User: My target is a DUF2170 family protein from Enterobacterales: MAWTVETLSAALLQSATLDVNIQREADALILTLDDYGDLQLNVLLTSRQIIIETYICPLNEIKHQDAFNAFLLRNQKLLPLSSVGISPVGGEEYYVAFGALSLNSSIDDILLEITTLAENALDLAELTDDVTQ

My starting design is an 82-residue minibinder: DLSEEEEQDEYENNFKPYLEKRGFRYLGIFYIFENIKSARLREEAYQFILAHYKDLESDQREYLKALKDGDFEAAQEIVVRR

This is the structural model for those sequences.
């Protein structure tokens, strides 16, 4: 089944396991997860995949960026179902946690990705806030 | 590179407080051990984590042992195979 913004939004709202507010865009959903401190996830539907992502912090908040970037590249598989990258936002670079699924993924797989990414993103935020300053 | 005194300060002021206020986090704990070069301080951190987190599973204990011993490849494999 190939998801659309409309069908995915409806399926997410019907889930008993996820308390979410959804803003719809033309090819994206912005999810606010009440149980994760109102964390916002961006869900982008493309021609081949669903990308789910969230921004962690600007790179300039990290004291030793080169070392931390190498650490993430070596060890991000310690975060199940998530990857870490760098993306520009308004002229600044941000760490981004993300995952990608096929457009034919089940709603259960999408829900698992959403909740897992949210947990990993909070863990990453805690790490960047507490120890890499 | 940090001196042993600087490593102790980093542990006491940054790493230990993180451990004290957070639950068991694989990536964060990995980061802490990768950033401690002193075997003495790795042993101190190891003992603290074992005492602080209750009901650790056997693979979590194996993970911590590998980290304490500096075997980061083994530690990563333990988590990946979970």

How does it sit?

Model: The structures and binding effects here are all computed predictions, not measurements. The binder's second helix lays Leu27, Phe30 and Tyr31 on a hydrophobic target patch that includes Phe71, Leu78 and Leu127. Nearby, binder Lys21, Arg22 and Arg25 form salt bridges along an acidic target edge: Asp123, Glu126 and Asp130.

User: Classify the effect of changing binder asparagine 14 to histidine and tyrosine 18 to leucine.

Model: Predicted binding decreases. Tyr18 lies against target Glu126, Asp130 and Val131, while the smaller leucine keeps only Asp130. That lost coverage may explain the decline, though His14, which only grazes the target, could contribute.

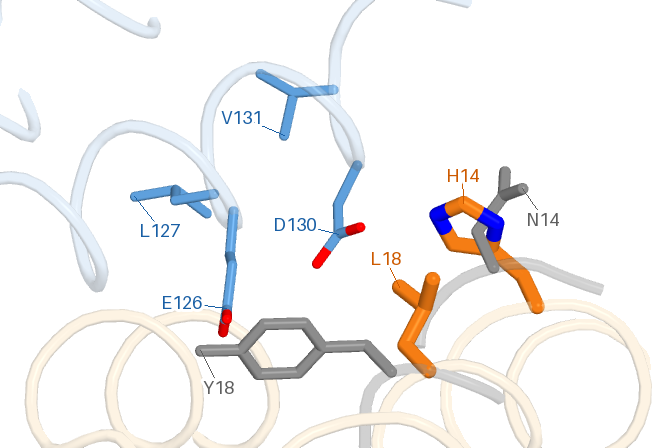
Tyrosine 18 to leucine and asparagine 14 to histidine, old side chains gray and new orange, with target Glu126, Asp130 and Val131 in blue. In every panel, a dashed line is a polar contact in that particular model; only those that persist from model to model count as bonds in the text.

User: What is the expected outcome of lysine 21 to tyrosine, leucine 27 to glutamine and valine 79 to tyrosine?

Model: Probably greatly diminished binding, with no reliable placement of the binder. Glutamine puts a polar amide into the hydrophobic patch, a plausible cause, but tyrosine also cannot replace Lys21's salt bridge to target Asp130.

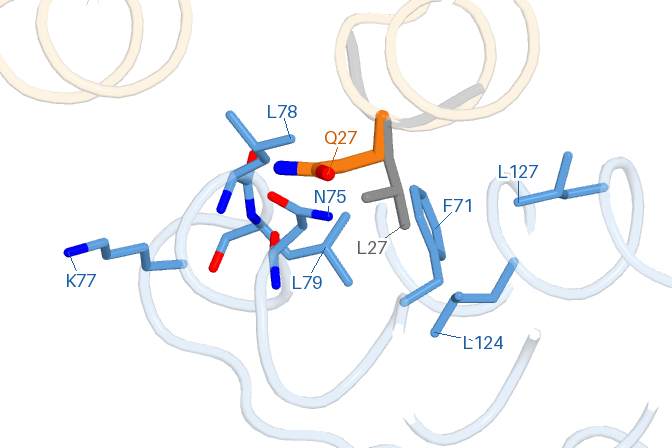
Leucine 27 to glutamine, overlaid on the earlier pose near target Phe71, Leu78 and Leu127.

User: How do arginine 22 to tyrosine, tyrosine 31 to phenylalanine and glutamine 76 to isoleucine change affinity?

Model: They probably raise it, and this candidate becomes the running best. Tyr22 replaces salt bridges with packing against target Glu126 and Asp130 and a hydrogen bond to the latter. Phe31 keeps the same neighbors without a hydroxyl, and Ile76 trades hydrogen bonds for contact with target Lys77 and Leu78. More nonpolar contact may help, but no substitution can be credited alone.

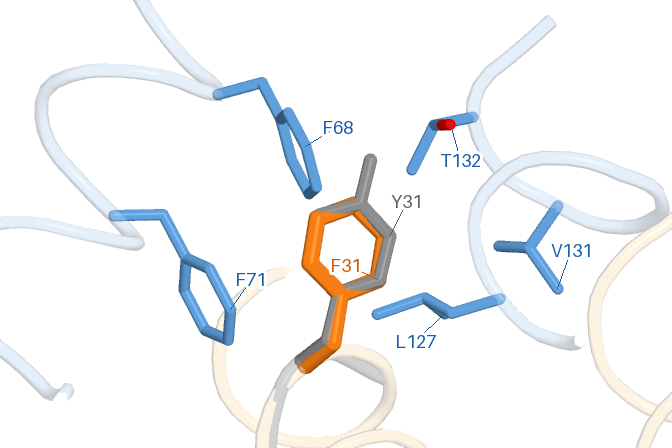
Tyrosine 31 to phenylalanine among target Phe68, Phe71, Leu127 and Val131.

User: If we introduce arginine 25 to glutamate, leucine 27 to asparagine and phenylalanine 30 to tyrosine, should the binder improve?

Model: No, expect a steep decline, with no dependable bound structure. Position 27 again turns polar, and glutamate may repel target Asp123 and Glu126, which pair with Arg25.

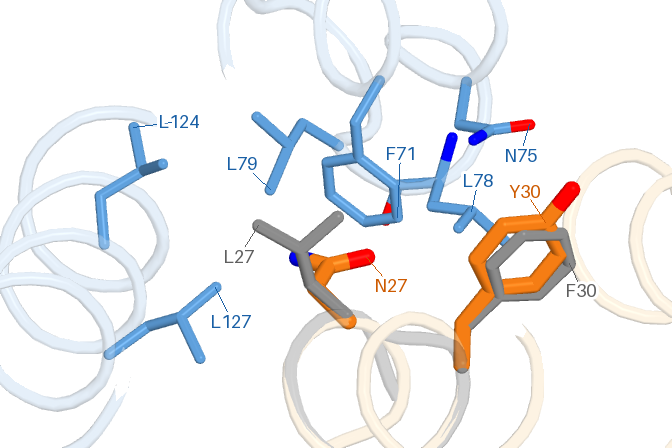
Leucine 27 to asparagine and phenylalanine 30 to tyrosine, overlaid on the earlier pose near target Phe71 and Leu78.

User: I'm considering ordering asparagine 14 to lysine with tyrosine 22 to glycine. Is it better or worse than the running best?

Model: Worse; predicted binding drops. Lys14 still touches target Val131 but loses the hydrogen bond to its backbone. Glycine gives up Tyr22's hold on target Glu126 and Asp130 and may loosen the binder's loop.

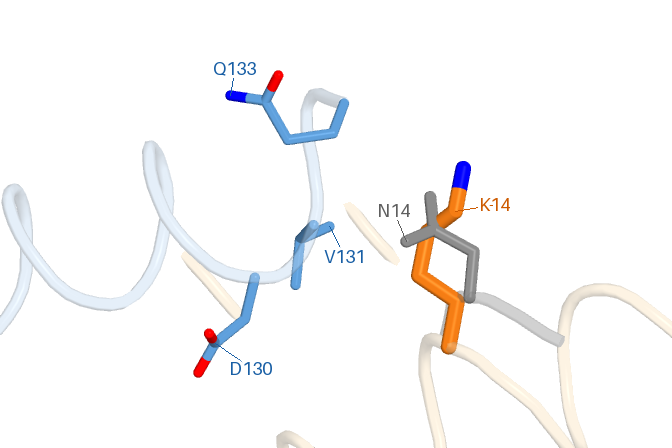
Asparagine 14 to lysine beside target Asp130, Val131 and Gln133.

User: Classify the effect of phenylalanine 30 to methionine with leucine 41 to isoleucine.

Model: Predicted binding increases, making this the running best. Met30 keeps the ring's partners, target Phe71, Asn75 and Leu78, while binder Leu27 and Glu34 gain contact with that Asn75. Flexible methionine may let the helix settle, though Ile41, off the interface in the third helix, could act indirectly.

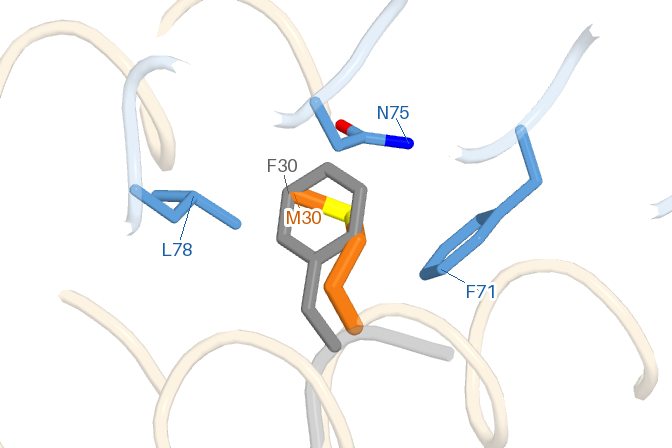
Phenylalanine 30 to methionine against target Phe71, Asn75 and Leu78.

User: What should I expect from tyrosine 26 to methionine and leucine 27 to tyrosine?

Model: Probably much weaker binding. Position 26 only brushes target Leu78 either way. Tyr27 keeps leucine's partners and adds target Leu72, so the contacts don't explain the drop; burying a hydroxyl may be costly.

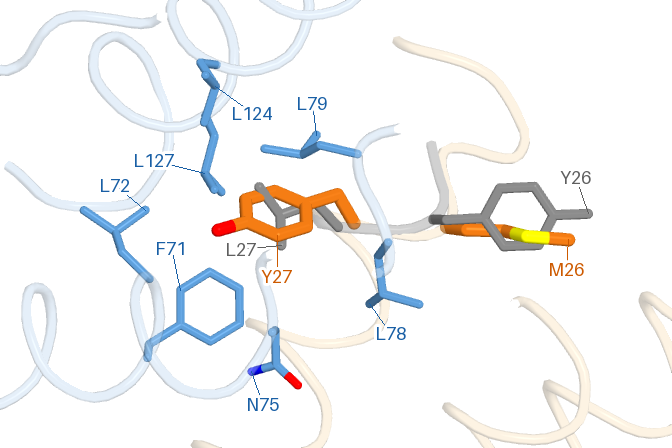
Leucine 27 to tyrosine and tyrosine 26 to methionine near target Phe71, Leu72 and Leu78.

User: How do glutamate 7 to leucine, glutamate 34 to glutamine and leucine 67 to alanine change affinity?

Model: They probably leave it unchanged. Positions 7 and 67 lie off the interface. Gln34, in the second helix, keeps target Phe71 and Asn75 but loses the salt bridge to Arg74, suggesting that bridge is dispensable.

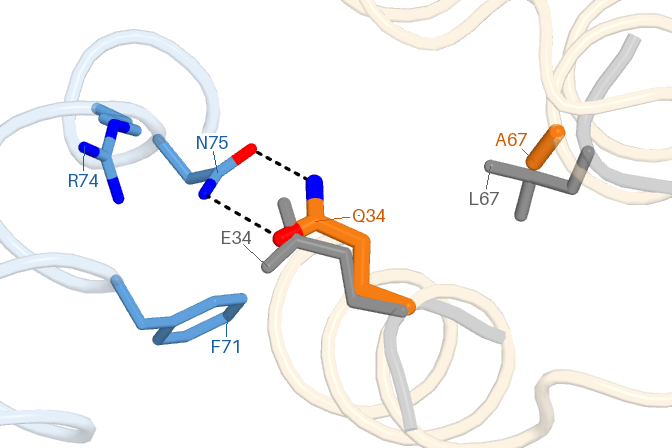
Glutamate 34 to glutamine and leucine 67 to alanine, with target Phe71, Arg74 and Asn75.

User: Would methionine 30 to valine, phenylalanine 31 to glutamate and glutamate 34 to glycine improve the binder?

Model: No, expect a large decline. Val30 keeps its neighbors, but Glu31 loses the ring's packing against target Phe68, Leu127 and Val131, and charge likely suits that surface poorly. Gly34 loses contact and may destabilize the helix.

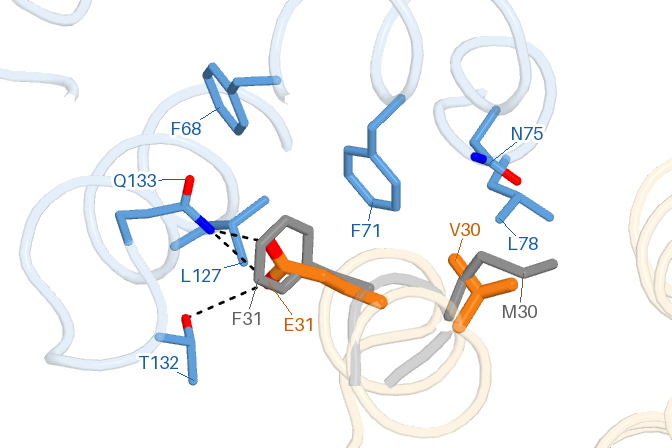
Phenylalanine 31 to glutamate and methionine 30 to valine near target Phe68, Phe71 and Leu127.

User: Would asparagine 14 to lysine with tyrosine 53 to phenylalanine bind better or worse?

Model: Neither; predicted binding is about the same. Lys14 rests more fully on target Val131, apparently to little benefit, and loop position 53 stays off the interface.

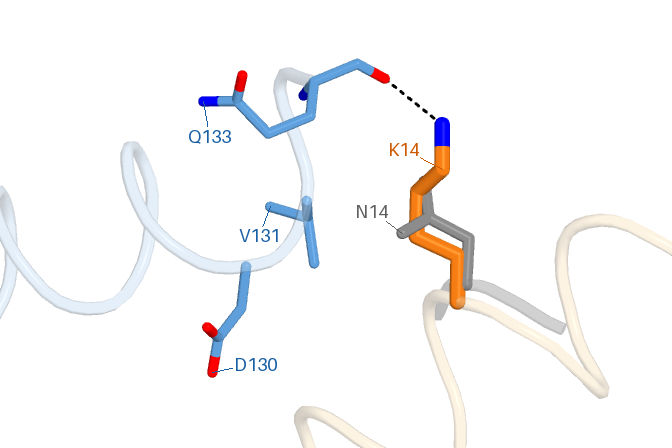
Asparagine 14 to lysine near target Val131 and Gln133.

User: Classify asparagine 14 to glutamine, leucine 27 to tyrosine and phenylalanine 31 to tyrosine together.

Model: Predicted binding decreases. Gln14 only skims the target's end, and both tyrosines retain their predecessors' contacts. A hydroxyl at 27 among the target's leucines is again a suspect, though it isn't isolated.

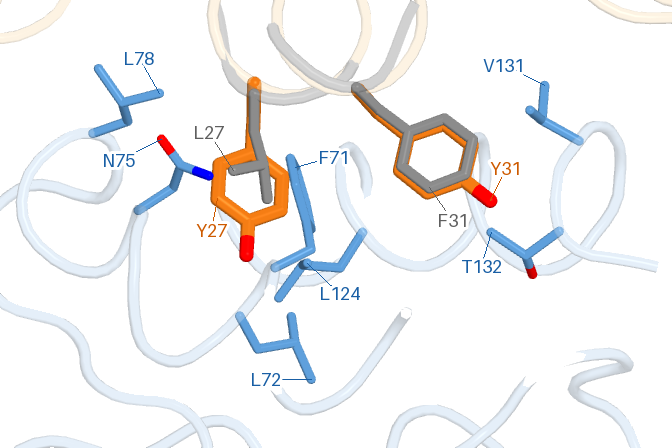
Leucine 27 to tyrosine and phenylalanine 31 to tyrosine beside target Phe71, Leu72 and Val131.

User: What is the expected outcome of asparagine 14 to phenylalanine and glutamate 34 to valine?

Model: Probably unchanged binding. Phe14 hardly reaches the target. Val34 stays against target Phe71 without glutamate's bonds to Arg74 and Asn75, so those seem to add little.

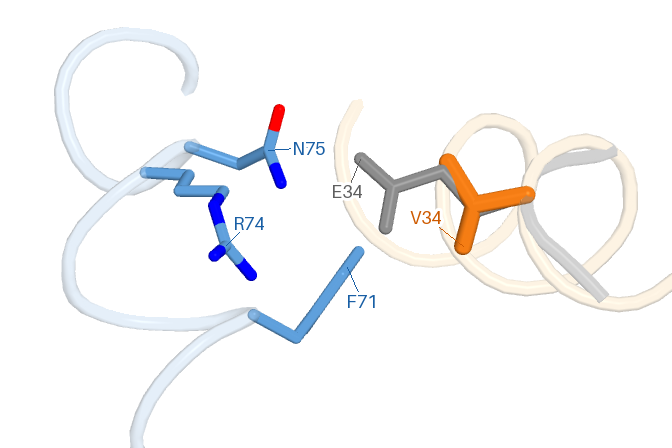
Glutamate 34 to valine beside target Phe71, Arg74 and Asn75.

User: How do asparagine 14 to lysine and arginine 25 to serine change affinity?

Model: They probably leave it about level. Ser25 loses the salt bridges to target Asp123 and Glu126, while Lys14 gains a hydrogen bond to the backbone of target Gln133. Either the bridges matter little or the changes offset each other.

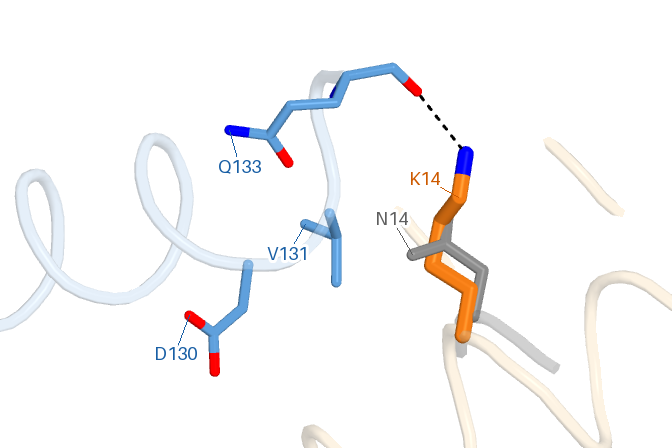
Asparagine 14 to lysine alongside target Asp130, Val131 and Gln133.

User: Should we expect improvement from methionine 30 to histidine, glutamate 34 to aspartate and isoleucine 76 to valine?

Model: No, expect no meaningful change. His30 still covers target Phe71 and Leu78 and hydrogen-bonds to Asn75, suggesting this position tolerates some polarity. Asp34 keeps only target Phe71, and position 76 makes glancing contact either way.

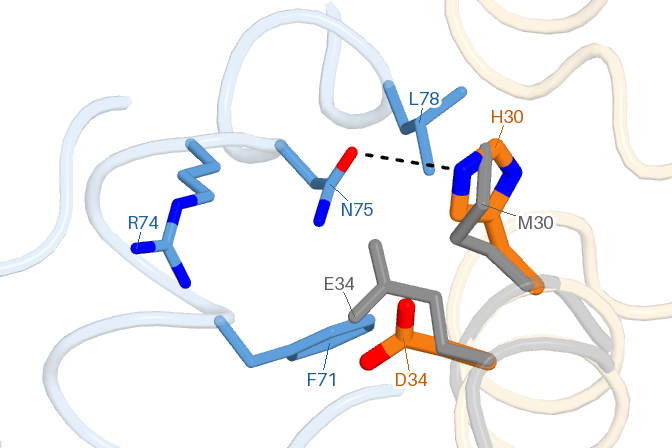
Methionine 30 to histidine and glutamate 34 to aspartate near target Phe71, Asn75 and Leu78.

User: Before I order phenylalanine 31 to lysine with valine 80 to serine, is that candidate better or worse?

Model: Far worse; modelled binding drops sharply. Lys31 loses target Phe68 and Val131, and binder Lys21 and Tyr22 shift their bonds from target Asp130 to Asp129. Position 80 only grazes target Lys77, so replacing the ring with a charge is the likelier cause.

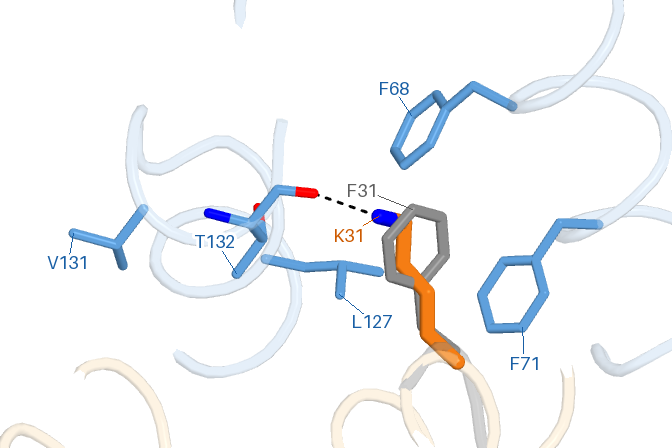
Phenylalanine 31 to lysine among target Phe68, Phe71 and Leu127.

User: Classify leucine 27 to phenylalanine, phenylalanine 31 to tyrosine and glutamate 34 to asparagine together.

Model: Predicted binding is essentially unchanged. Tyr31 keeps its neighbors, and Asn34 retains only target Phe71. Phe27 reaches the same residues as tyrosine does there, hinting that Tyr27's difficulty is its hydroxyl rather than its ring.

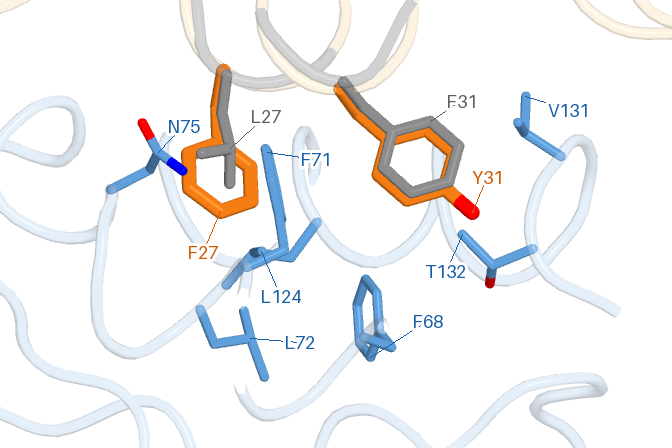
Leucine 27 to phenylalanine and phenylalanine 31 to tyrosine near target Phe68, Phe71 and Leu72.

User: What is expected from arginine 25 to methionine, phenylalanine 31 to tryptophan and glutamate 34 to arginine?

Model: Probably greatly diminished binding. Trp31 keeps the same partners but may be too bulky, Arg34 puts a positive charge near target Arg74, and Met25 forfeits its salt bridges. Other candidates tolerate losing the bridges at 25 or 34, so crowding or repulsion seems likelier.

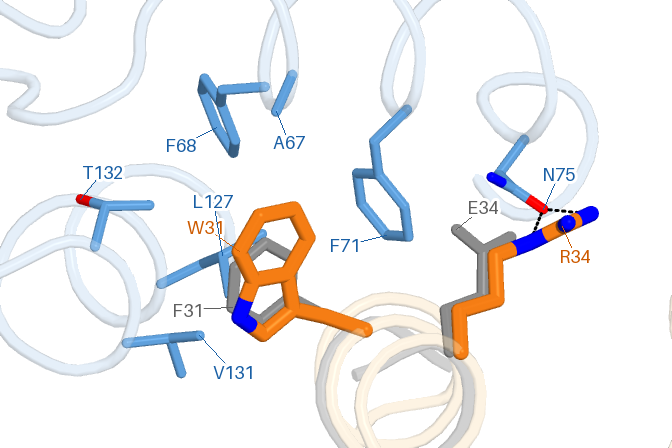
Phenylalanine 31 to tryptophan and glutamate 34 to arginine beside target Phe68, Phe71 and Asn75.

User: Which design is best overall?

Model: The one combining arginine 22 to tyrosine, phenylalanine 30 to methionine, tyrosine 31 to phenylalanine, leucine 41 to isoleucine and glutamine 76 to isoleucine: DLSEEEEQDEYENNFKPYLEKYGFRYLGIMFIFENIKSARIREEAYQFILAHYKDLESDQREYLKALKDGDFEAAIEIVVRR

It is predicted to bind far better than the start, with a confidently modelled interface.

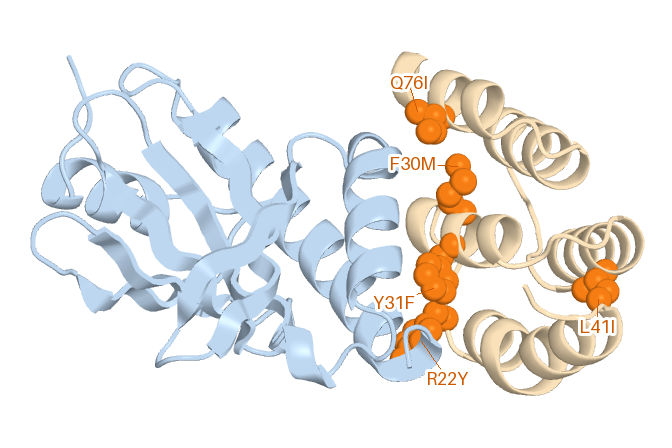
The final complex, target pale blue and binder pale orange, with substituted side chains as orange spheres.

User: What does this target want from a binder?

Model: The predictions favor a hydrophobic center on the binder's second helix: leucine or phenylalanine at 27, facing target Phe71 and the surrounding leucines, and phenylalanine at 31, with tyrosine tolerated, facing target Phe68, Leu127 and Val131. Methionine or histidine suits 30, beside target Asn75. Along the acidic edge, they favor keeping binder Tyr18 and Tyr22, with Lys21 paired to target Asp130. Positions 14, 25 and 34 appear more forgiving.

Because the substitutions come in groups, single-residue lessons are inferences. Still, the predictions argue against polar groups at 27, charge or tryptophan at 31, glycine at 22 or 34, and charge reversals at 25 or 34.